Substitutions in an antibody Fv against a DUF3846 protein

The target is a DUF3846 domain-containing protein from Curtobacterium.

Target sequence: MNARESTLQGTREQIGCRLVDVVRLDGRIDAWIDDEGMYAGERNDLATVAAVALGRSRAASPLFGTVLFLTYDEAGDTRSLSPDQYKAVLAAFEHARAALDRAEALTAVFRQQ

Starting Fv: VH: QVQLQESGPGLVKPSETLSLTCTVSGFSVSDYVLHWVRQAPGKGLEWLGVITSKGKTIYNTPFTSRLTISVDTSKNQFSLKLSSVTAADTAVYYCARLGGGALDHWGQGTLVTVSS VL: EIVLTQSPDFQSVTPKEKVTITCRASQSVFDLLHWYQQKPDQSPKLLIKHESQLLSGIPSRFSGSGSGTDFTLTINSLEAEDAATYYCQQAYSKQRTFGQGTKLEIK

Co-folded model of the target and the binder:
């Protein structure tokens, strides 16, 4: 959810005033990402798994850095998520958290053996 | 209008330092990730390195001991210095801007010849 | 280091033919593979980003496909103005690398 702004400049301010890339997801939801995220070395596993739950291909790269979820109107202008879209994103993140927790538990079992 | 333009000496003597400047307009160097790429005559593109908007640099491994990339926000420029040059450093040097994960805007390139 | 190997190195082509250029990565780069066109005495120009996303203003005869390690740039009906050298670039590693290039010439 974007509580502050729905413009390109407002999105850059939330991510850190950079050129951003946009990943189209299901339900008119766009993921906005920081072009510098890969250079910082910070993979965002939670947002990556959530994006797959929202329609991103499993063959697509991991997402890096801060990810903002926004929508657009009929004119193509960026907007904050509707209540239904926000709920969908929250559900995707809950799914992602659970999936990552299971993966971490499995890794810990293998490491002990 | 986004533009990048390389400038610097076209001829550098062996063992000296190659120094180039990229002057940009239509955007601020402090807002973008900026790259240097070179191309030896008749050869392919070779990535040299990058400077992020926060000043972090990453260099192509063979160049780590000789390469410095820096930014001057007051002049809206970023620079390349390559020390201890040899004839193998003769190339067209390009500056480029990262946009959407790819190099979406390039300078015209400037030829630098290393010769005695 | 991720090595990108293009094929062919060189191809002499006739207008209106379909041309296929391949790029193979030494390890998976997912969809973080870009294609550039460089005409003689010009700077490289971004054609396709993220494996298949055509840049605005690029003719629809250009397309990209693939993922992981094997990528293809296709020119569906070659035009004379497409004579150029084409480079793939991976952006998965912080150490960016280019393929060696594929030069297309018109017969």
């Amino acid at each position: 959810m974007n509580a502050r702004e729905s413009t390109l400049q407002g999105t850059r301010e939330q991510i850190g005033c950079r050129l951003v890339d946009v990943v189209r997801l299901d339900g008119r939801i766009d993921a906005w990402i920081d072009d510098e995220g890969m250079y910082a070395g910070e993979r965002n596993d939670l947002a990556t798994v959530a994006a797959v739950a929202l329609g991103r291909s499993r063959a697509a790269s991991p997402l890096f850095g801060t990810v903002l979820f926004l929508t657009y109107d009929e004119a193509g202008d960026t907007r904050s998520l509707s209540p239904d879209q926000y709920k969908a994103v929250l559900a995707a993140f809950e799914h992602a958290r659970a999936a990552l927790d299971r993966a971490e538990a499995l890794t810990a079992v293998f490491r002990q053996q | 209008q986004v533009q990048l333009q390389e400038s610097g000496p076209g001829l550098v003597k062996p063992s000296e330092t190659l120094s180039l400047t990229c002057t940009v307009s239509g955007f601020s160097v402090s807002d973008y990730v900026l790259h240097w790429v070179r191309q030896a005559p008749g050869k392919g593109l070779e990535w040299l390195g990058v400077i992020t908007s926060k000043g972090k640099t990453i260099y192509n491994t063979p160049f780590t001991s000789r390469l410095t990339i820096s930014v001057d926000t007051s002049k809206n420029q970023f620079s390349l210095k390559l020390s201890s040059v040899t004839a193998a450093d003769t190339a067209v040097y390009y500056c480029a801007r990262l946009g959407g994960g790819a190099l979406d805007h390039w300078g015209q390139g400037t030829l630098v010849t290393v010769s005695s | 280091e991720i090595v990108l190997t293009q094929s062919p190195d060189f191809q002499s082509v006739t207008p209106k033919e379909k041309v296929t250029i391949t790029c193979r990565a030494s390890q998976s780069v997912f969809d973080l593979l870009h294609w550039y066109q460089q005409k003689p005495d010009q700077s490289p120009k971004l054609l396709i980003k993220h494996e298949s996303q055509l840049l605005s203003g690029i003719p629809s005869r250009f397309s990209g496909s693939g993922s992981g390690t094997d990528f293809t740039l296709t020119i569906n009906s070659l035009e004379a103005e497409d004579a150029a050298t084409y480079y793939c670039q991976q952006a998965y590693s912080k150490q960016r690398t280019f393929g060696q290039g594929t030069k297309l010439e018109i017969k």

Nothing here rests on measurement; every structure and every effect on binding is a computed prediction.

Light-chain residue L:F30, in CDR-L1, rests against target A60, S61 and P62 (H: and L: mark the binder's chains, target residues have no prefix, and numbering is sequential along each chain). If the binder carried L:F30Y, would its binding get stronger?

Prediction: No, it would weaken, so the starting design remains the baseline. Tyrosine adds only a hydroxyl, but the mutant has no reliable bound structure to show why that matters.

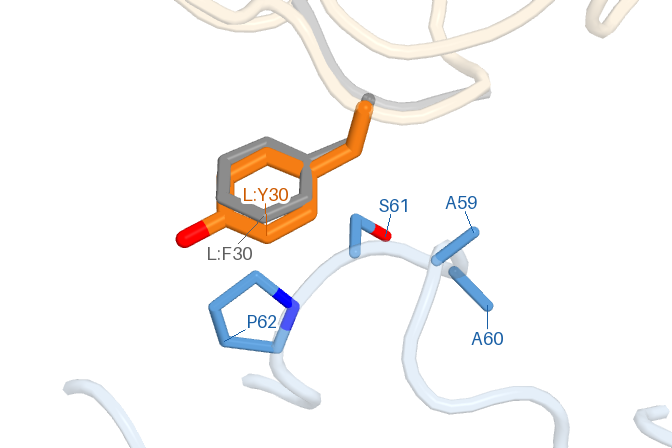
L:F30Y beside target A59, A60, S61 and P62, with the old side chain gray, the new one orange and the target blue. Throughout, dashed lines are the polar contacts of just the one model drawn; only those that persist from model to model count as bonds in the text.

H:D31 in CDR-H1 grazes R18 and L19, while H:I58 in CDR-H2 lies against Y39. How does H:D31V/H:I58R rate as a modification?

Prediction: Most likely harmful. The new contacts are uncertain, though a charged arginine may suit the Y39 ring less well than nonpolar isoleucine does.

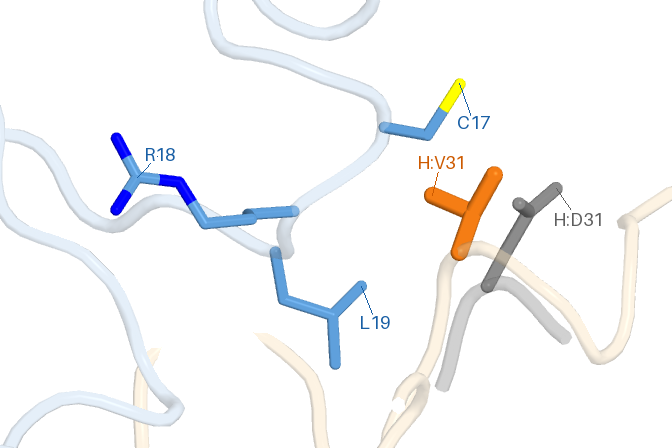
H:D31V near target C17, R18 and L19.

H:K54 in CDR-H2 sits near the like charge of R18, and L:R96 in CDR-L3 touches and hydrogen-bonds to Y39. Is H:K54Y/L:R96S an upgrade over the baseline?

Prediction: No, it is a downgrade. Serine is probably too short to reach Y39, which could outweigh any relief of charge repulsion.

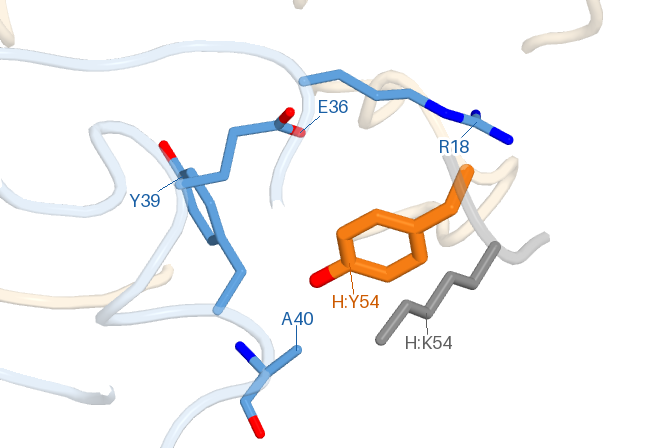
H:K54Y with target R18, E36, Y39 and A40.

In CDR-H3, H:L98 leans on D35, and H:G99 only brushes L19 and D35. What does H:L98T/H:G99Y do to affinity?

Prediction: It is expected to reduce it. No dependable structure shows whether the shorter threonine or the added ring is responsible.

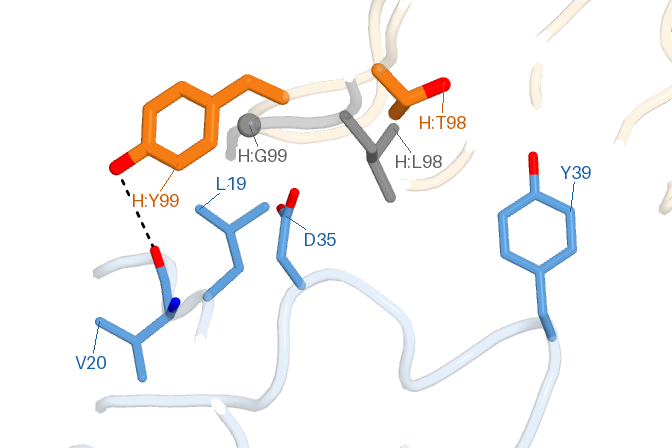
H:L98T/H:G99Y with target L19, V20, D35 and Y39.

H:V33 in CDR-H1 fits against E36 and Y39, and L:L32 in CDR-L1 against M38 and S61. What is the binding consequence of H:V33R/L:L32I?

Prediction: Greatly reduced binding. Arginine could complement E36 in charge but may be too long here, and isoleucine's branching near the backbone may also disturb the fit.

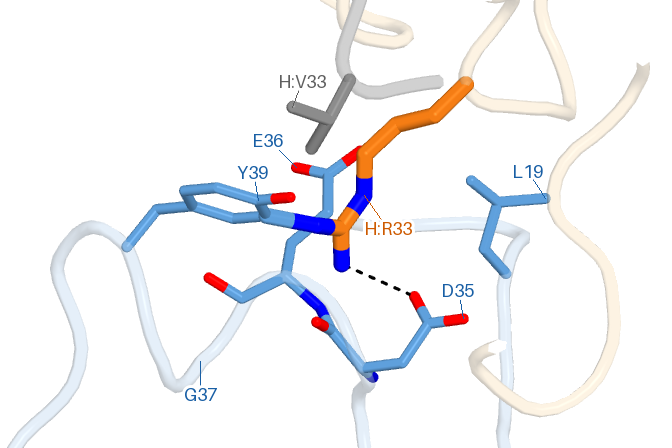
H:V33R with target L19, D35, E36 and Y39.

H:D31N/H:I58V neutralizes the aspartate skimming R18 and L19 and shortens the isoleucine against Y39. Would binding get stronger?

Prediction: No, it would weaken sharply. Lost attraction to R18 or looser packing on Y39 may contribute, but the contacts do not explain so large an effect.

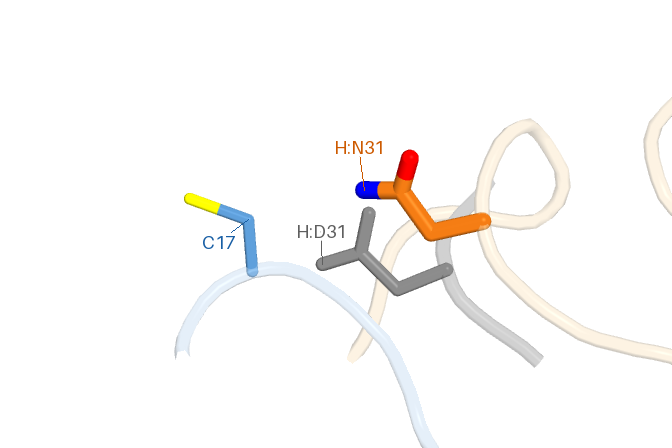
H:D31N near target C17.

H:V33 contacts E36 and Y39, and L:F30 covers the loop from A60 to P62. How does H:V33P/L:F30A rate?

Prediction: Most likely very harmful. Proline constrains the backbone and alanine removes a broad aromatic surface, so either could undermine packing.

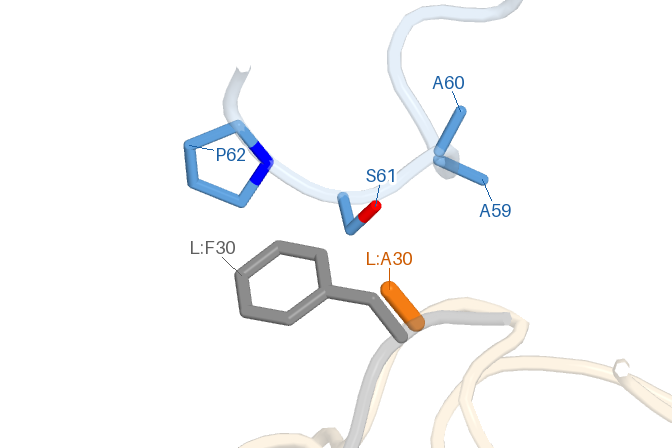
L:F30A beside target A59 through P62.

L:K94 in CDR-L3 lies along Y39 and hydrogen-bonds to its backbone. Is L:K94P an upgrade?

Prediction: No, it is a downgrade. The mutant's contacts are unresolved, but proline cannot donate a hydrogen bond and may reshape the loop.

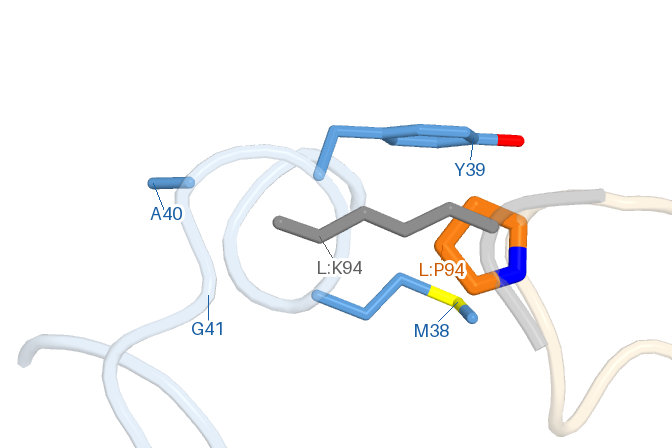
L:K94P with target M38, Y39, A40 and G41.

L:L32 nestles against M38 and S61. What does L:L32Y do to affinity?

Prediction: Modelled affinity falls steeply. No trustworthy bound arrangement emerges; a rigid phenol ring plausibly overfills the space that leucine occupies.

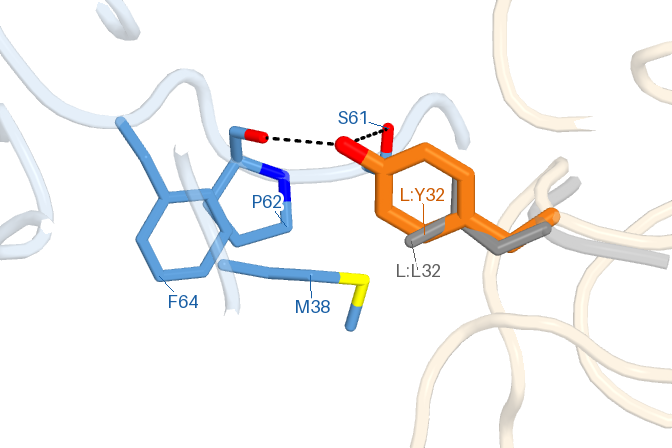
L:L32Y with target M38, S61, P62 and F64.

H:T52 in CDR-H2 touches Y39, while H:G99 scarcely reaches L19 and D35. What follows for binding from H:T52F/H:G99R?

Prediction: Greatly reduced binding. Phenylalanine may crowd Y39, although this mutant cannot separate the two substitutions.

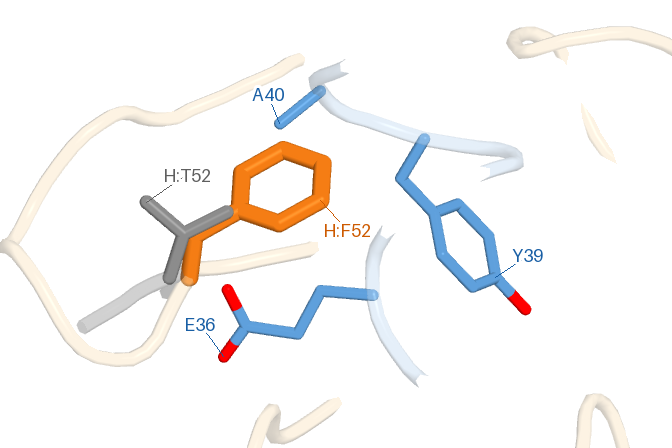
H:T52F with target E36, Y39 and A40.

H:K54 lies near R18, and the backbone of H:G101 in CDR-H3 hydrogen-bonds to D35. If the binder carried H:K54W/H:G101Y, would it bind more strongly?

Prediction: No, binding would weaken. Either bulky ring might fit poorly, but their placement is uncertain.

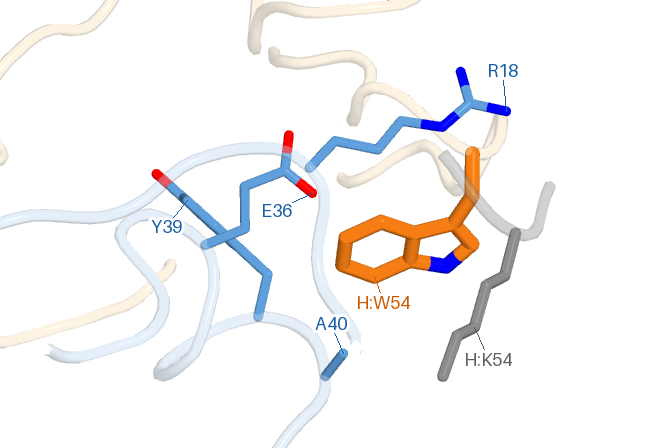
H:K54W with target R18, E36, Y39 and A40.

H:G99 makes only glancing contact with L19 and D35, and H:G100 hydrogen-bonds to D35 through its backbone. Is H:G99R/H:G100H an upgrade?

Prediction: Yes, it is an upgrade, and both substitutions enter the baseline. H:R99 packs against L19 and D35, forms a salt bridge with D35 and hydrogen-bonds to the V20 backbone. H:H100 keeps the backbone bond to D35 while touching and hydrogen-bonding to D21.

Elsewhere, H:D31 gains a salt bridge with R18 and L:K94 reaches M38. H:L98 and H:G101 lose their contacts with D35, and L:K49 loses its salt bridge with D21. The exchange probably pays because hydrogen-bond donors now extend into an acidic patch where glycines offered only backbone. Arginine's presence here also points to H:T52F as the earlier liability, unless the arginine needs its histidine neighbor.

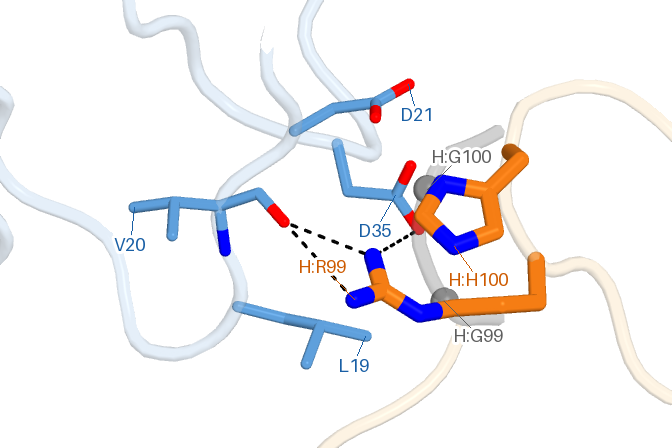
H:G99R/H:G100H with target L19, V20, D21 and D35.

In this baseline, H:Y32 in CDR-H1 rests on L19, and L:F30 spans A59 to P62. What does H:Y32I/L:F30L do to affinity?

Prediction: It is expected to reduce it greatly. Both substitutions trade a ring for a smaller aliphatic group, which may cover these surfaces less well.

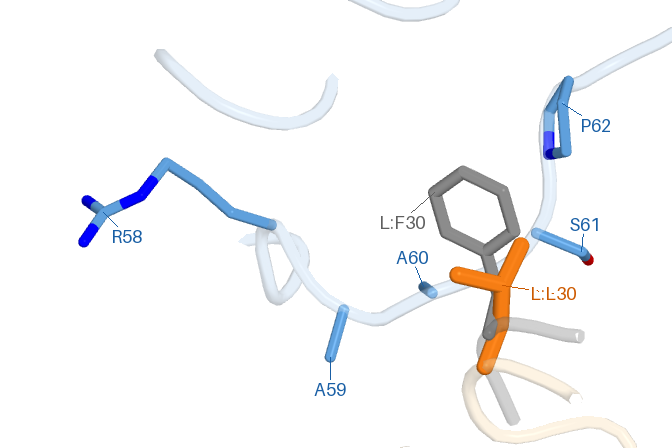
L:F30L beside target R58 through P62.

H:H100 touches and hydrogen-bonds to D21, with its backbone bonded to D35. What is the binding consequence of H:H100Y?

Prediction: Greatly reduced binding. The new contacts are unknown, but the longer tyrosine probably cannot place a donor where histidine's compact ring meets D21.

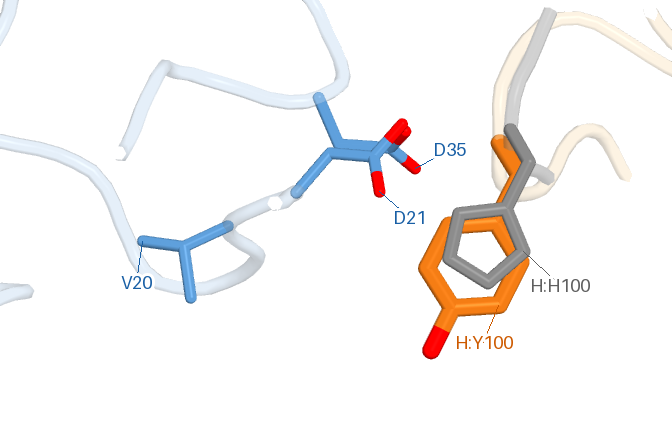
H:H100Y with target V20, D21 and D35.

H:L98 now lies against Y39, and L:F30 still covers A59 to P62. With H:L98E/L:F30Y, would binding get stronger?

Prediction: Yes, it would, and both substitutions are carried forward. H:E98 stays against Y39 and adds a hydrogen bond to it, L:Y30 covers the same loop as before, and L:K94 stops packing against Y39. Since L:F30Y alone is unfavorable in the starting design, the glutamate is the likelier source of the gain, but the baseline has changed and neither effect is isolated here.

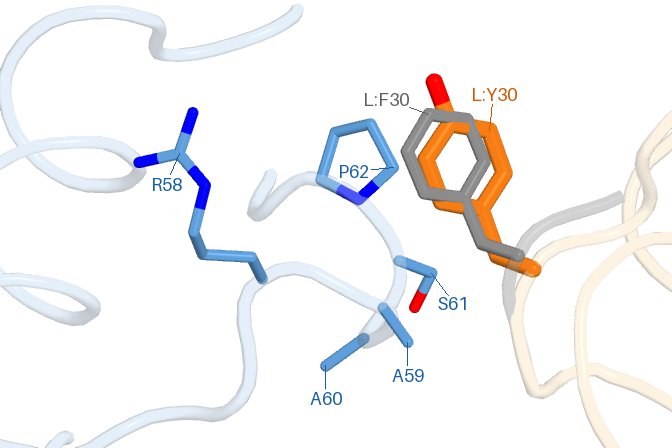
L:F30Y beside target R58 through P62.

H:G101 now has no consistent contact with the target. How does H:G101K rate?

Prediction: Most likely beneficial, and it joins the baseline. H:K101 settles against M38, suggesting that lysine's long hydrocarbon stem supplies nonpolar contact that glycine cannot.

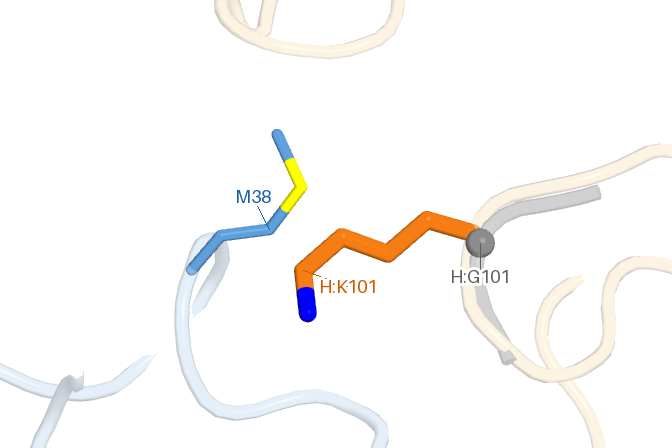
H:G101K beside target M38.

The best design overall carries H:L98E/H:G99R/H:G100H/H:G101K/L:F30Y. It is predicted to bind far better than the start, with moderate confidence in its modelled interface.

Final Fv: VH: QVQLQESGPGLVKPSETLSLTCTVSGFSVSDYVLHWVRQAPGKGLEWLGVITSKGKTIYNTPFTSRLTISVDTSKNQFSLKLSSVTAADTAVYYCARERHKALDHWGQGTLVTVSS VL: EIVLTQSPDFQSVTPKEKVTITCRASQSVYDLLHWYQQKPDQSPKLLIKHESQLLSGIPSRFSGSGSGTDFTLTINSLEAEDAATYYCQQAYSKQRTFGQGTKLEIK

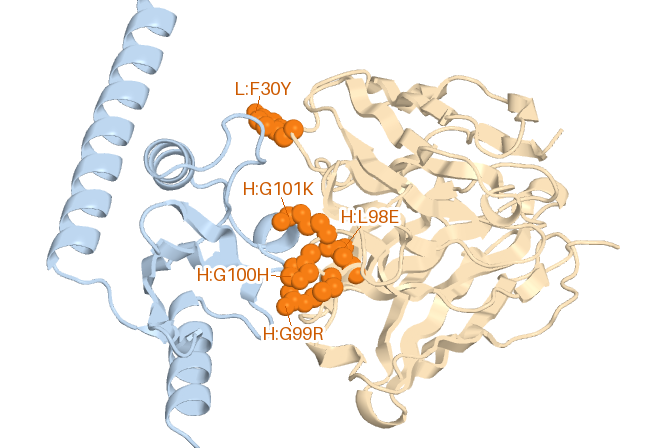
The whole final complex, with the target pale blue, the binder pale orange and the substituted side chains as orange spheres.

The predictions favor a CDR-H3 that engages this target with side chains: arginine at H:99 for D35 and the V20 backbone, histidine at H:100 for D21, a hydrogen-bond acceptor at H:98 for Y39, and a long, flexible residue at H:101 for M38. Around Y39, they favor keeping the compact H:V33, H:T52 and H:I58 and the donors H:K56 and L:R96. They also favor retaining rings at H:32 for L19 and at L:30 for the A59 to P62 loop, leucine at L:32, and aspartate at H:31 near R18. Many of these preferences rest on paired substitutions or modelled contacts and remain tentative.

The clearest things to avoid, each predicted to weaken binding on its own, are tyrosine at L:32 or H:100 and proline at L:94. Tyrosine at L:30 is unfavorable alone in the starting design, so its value appears to depend on the substitutions that accompany it.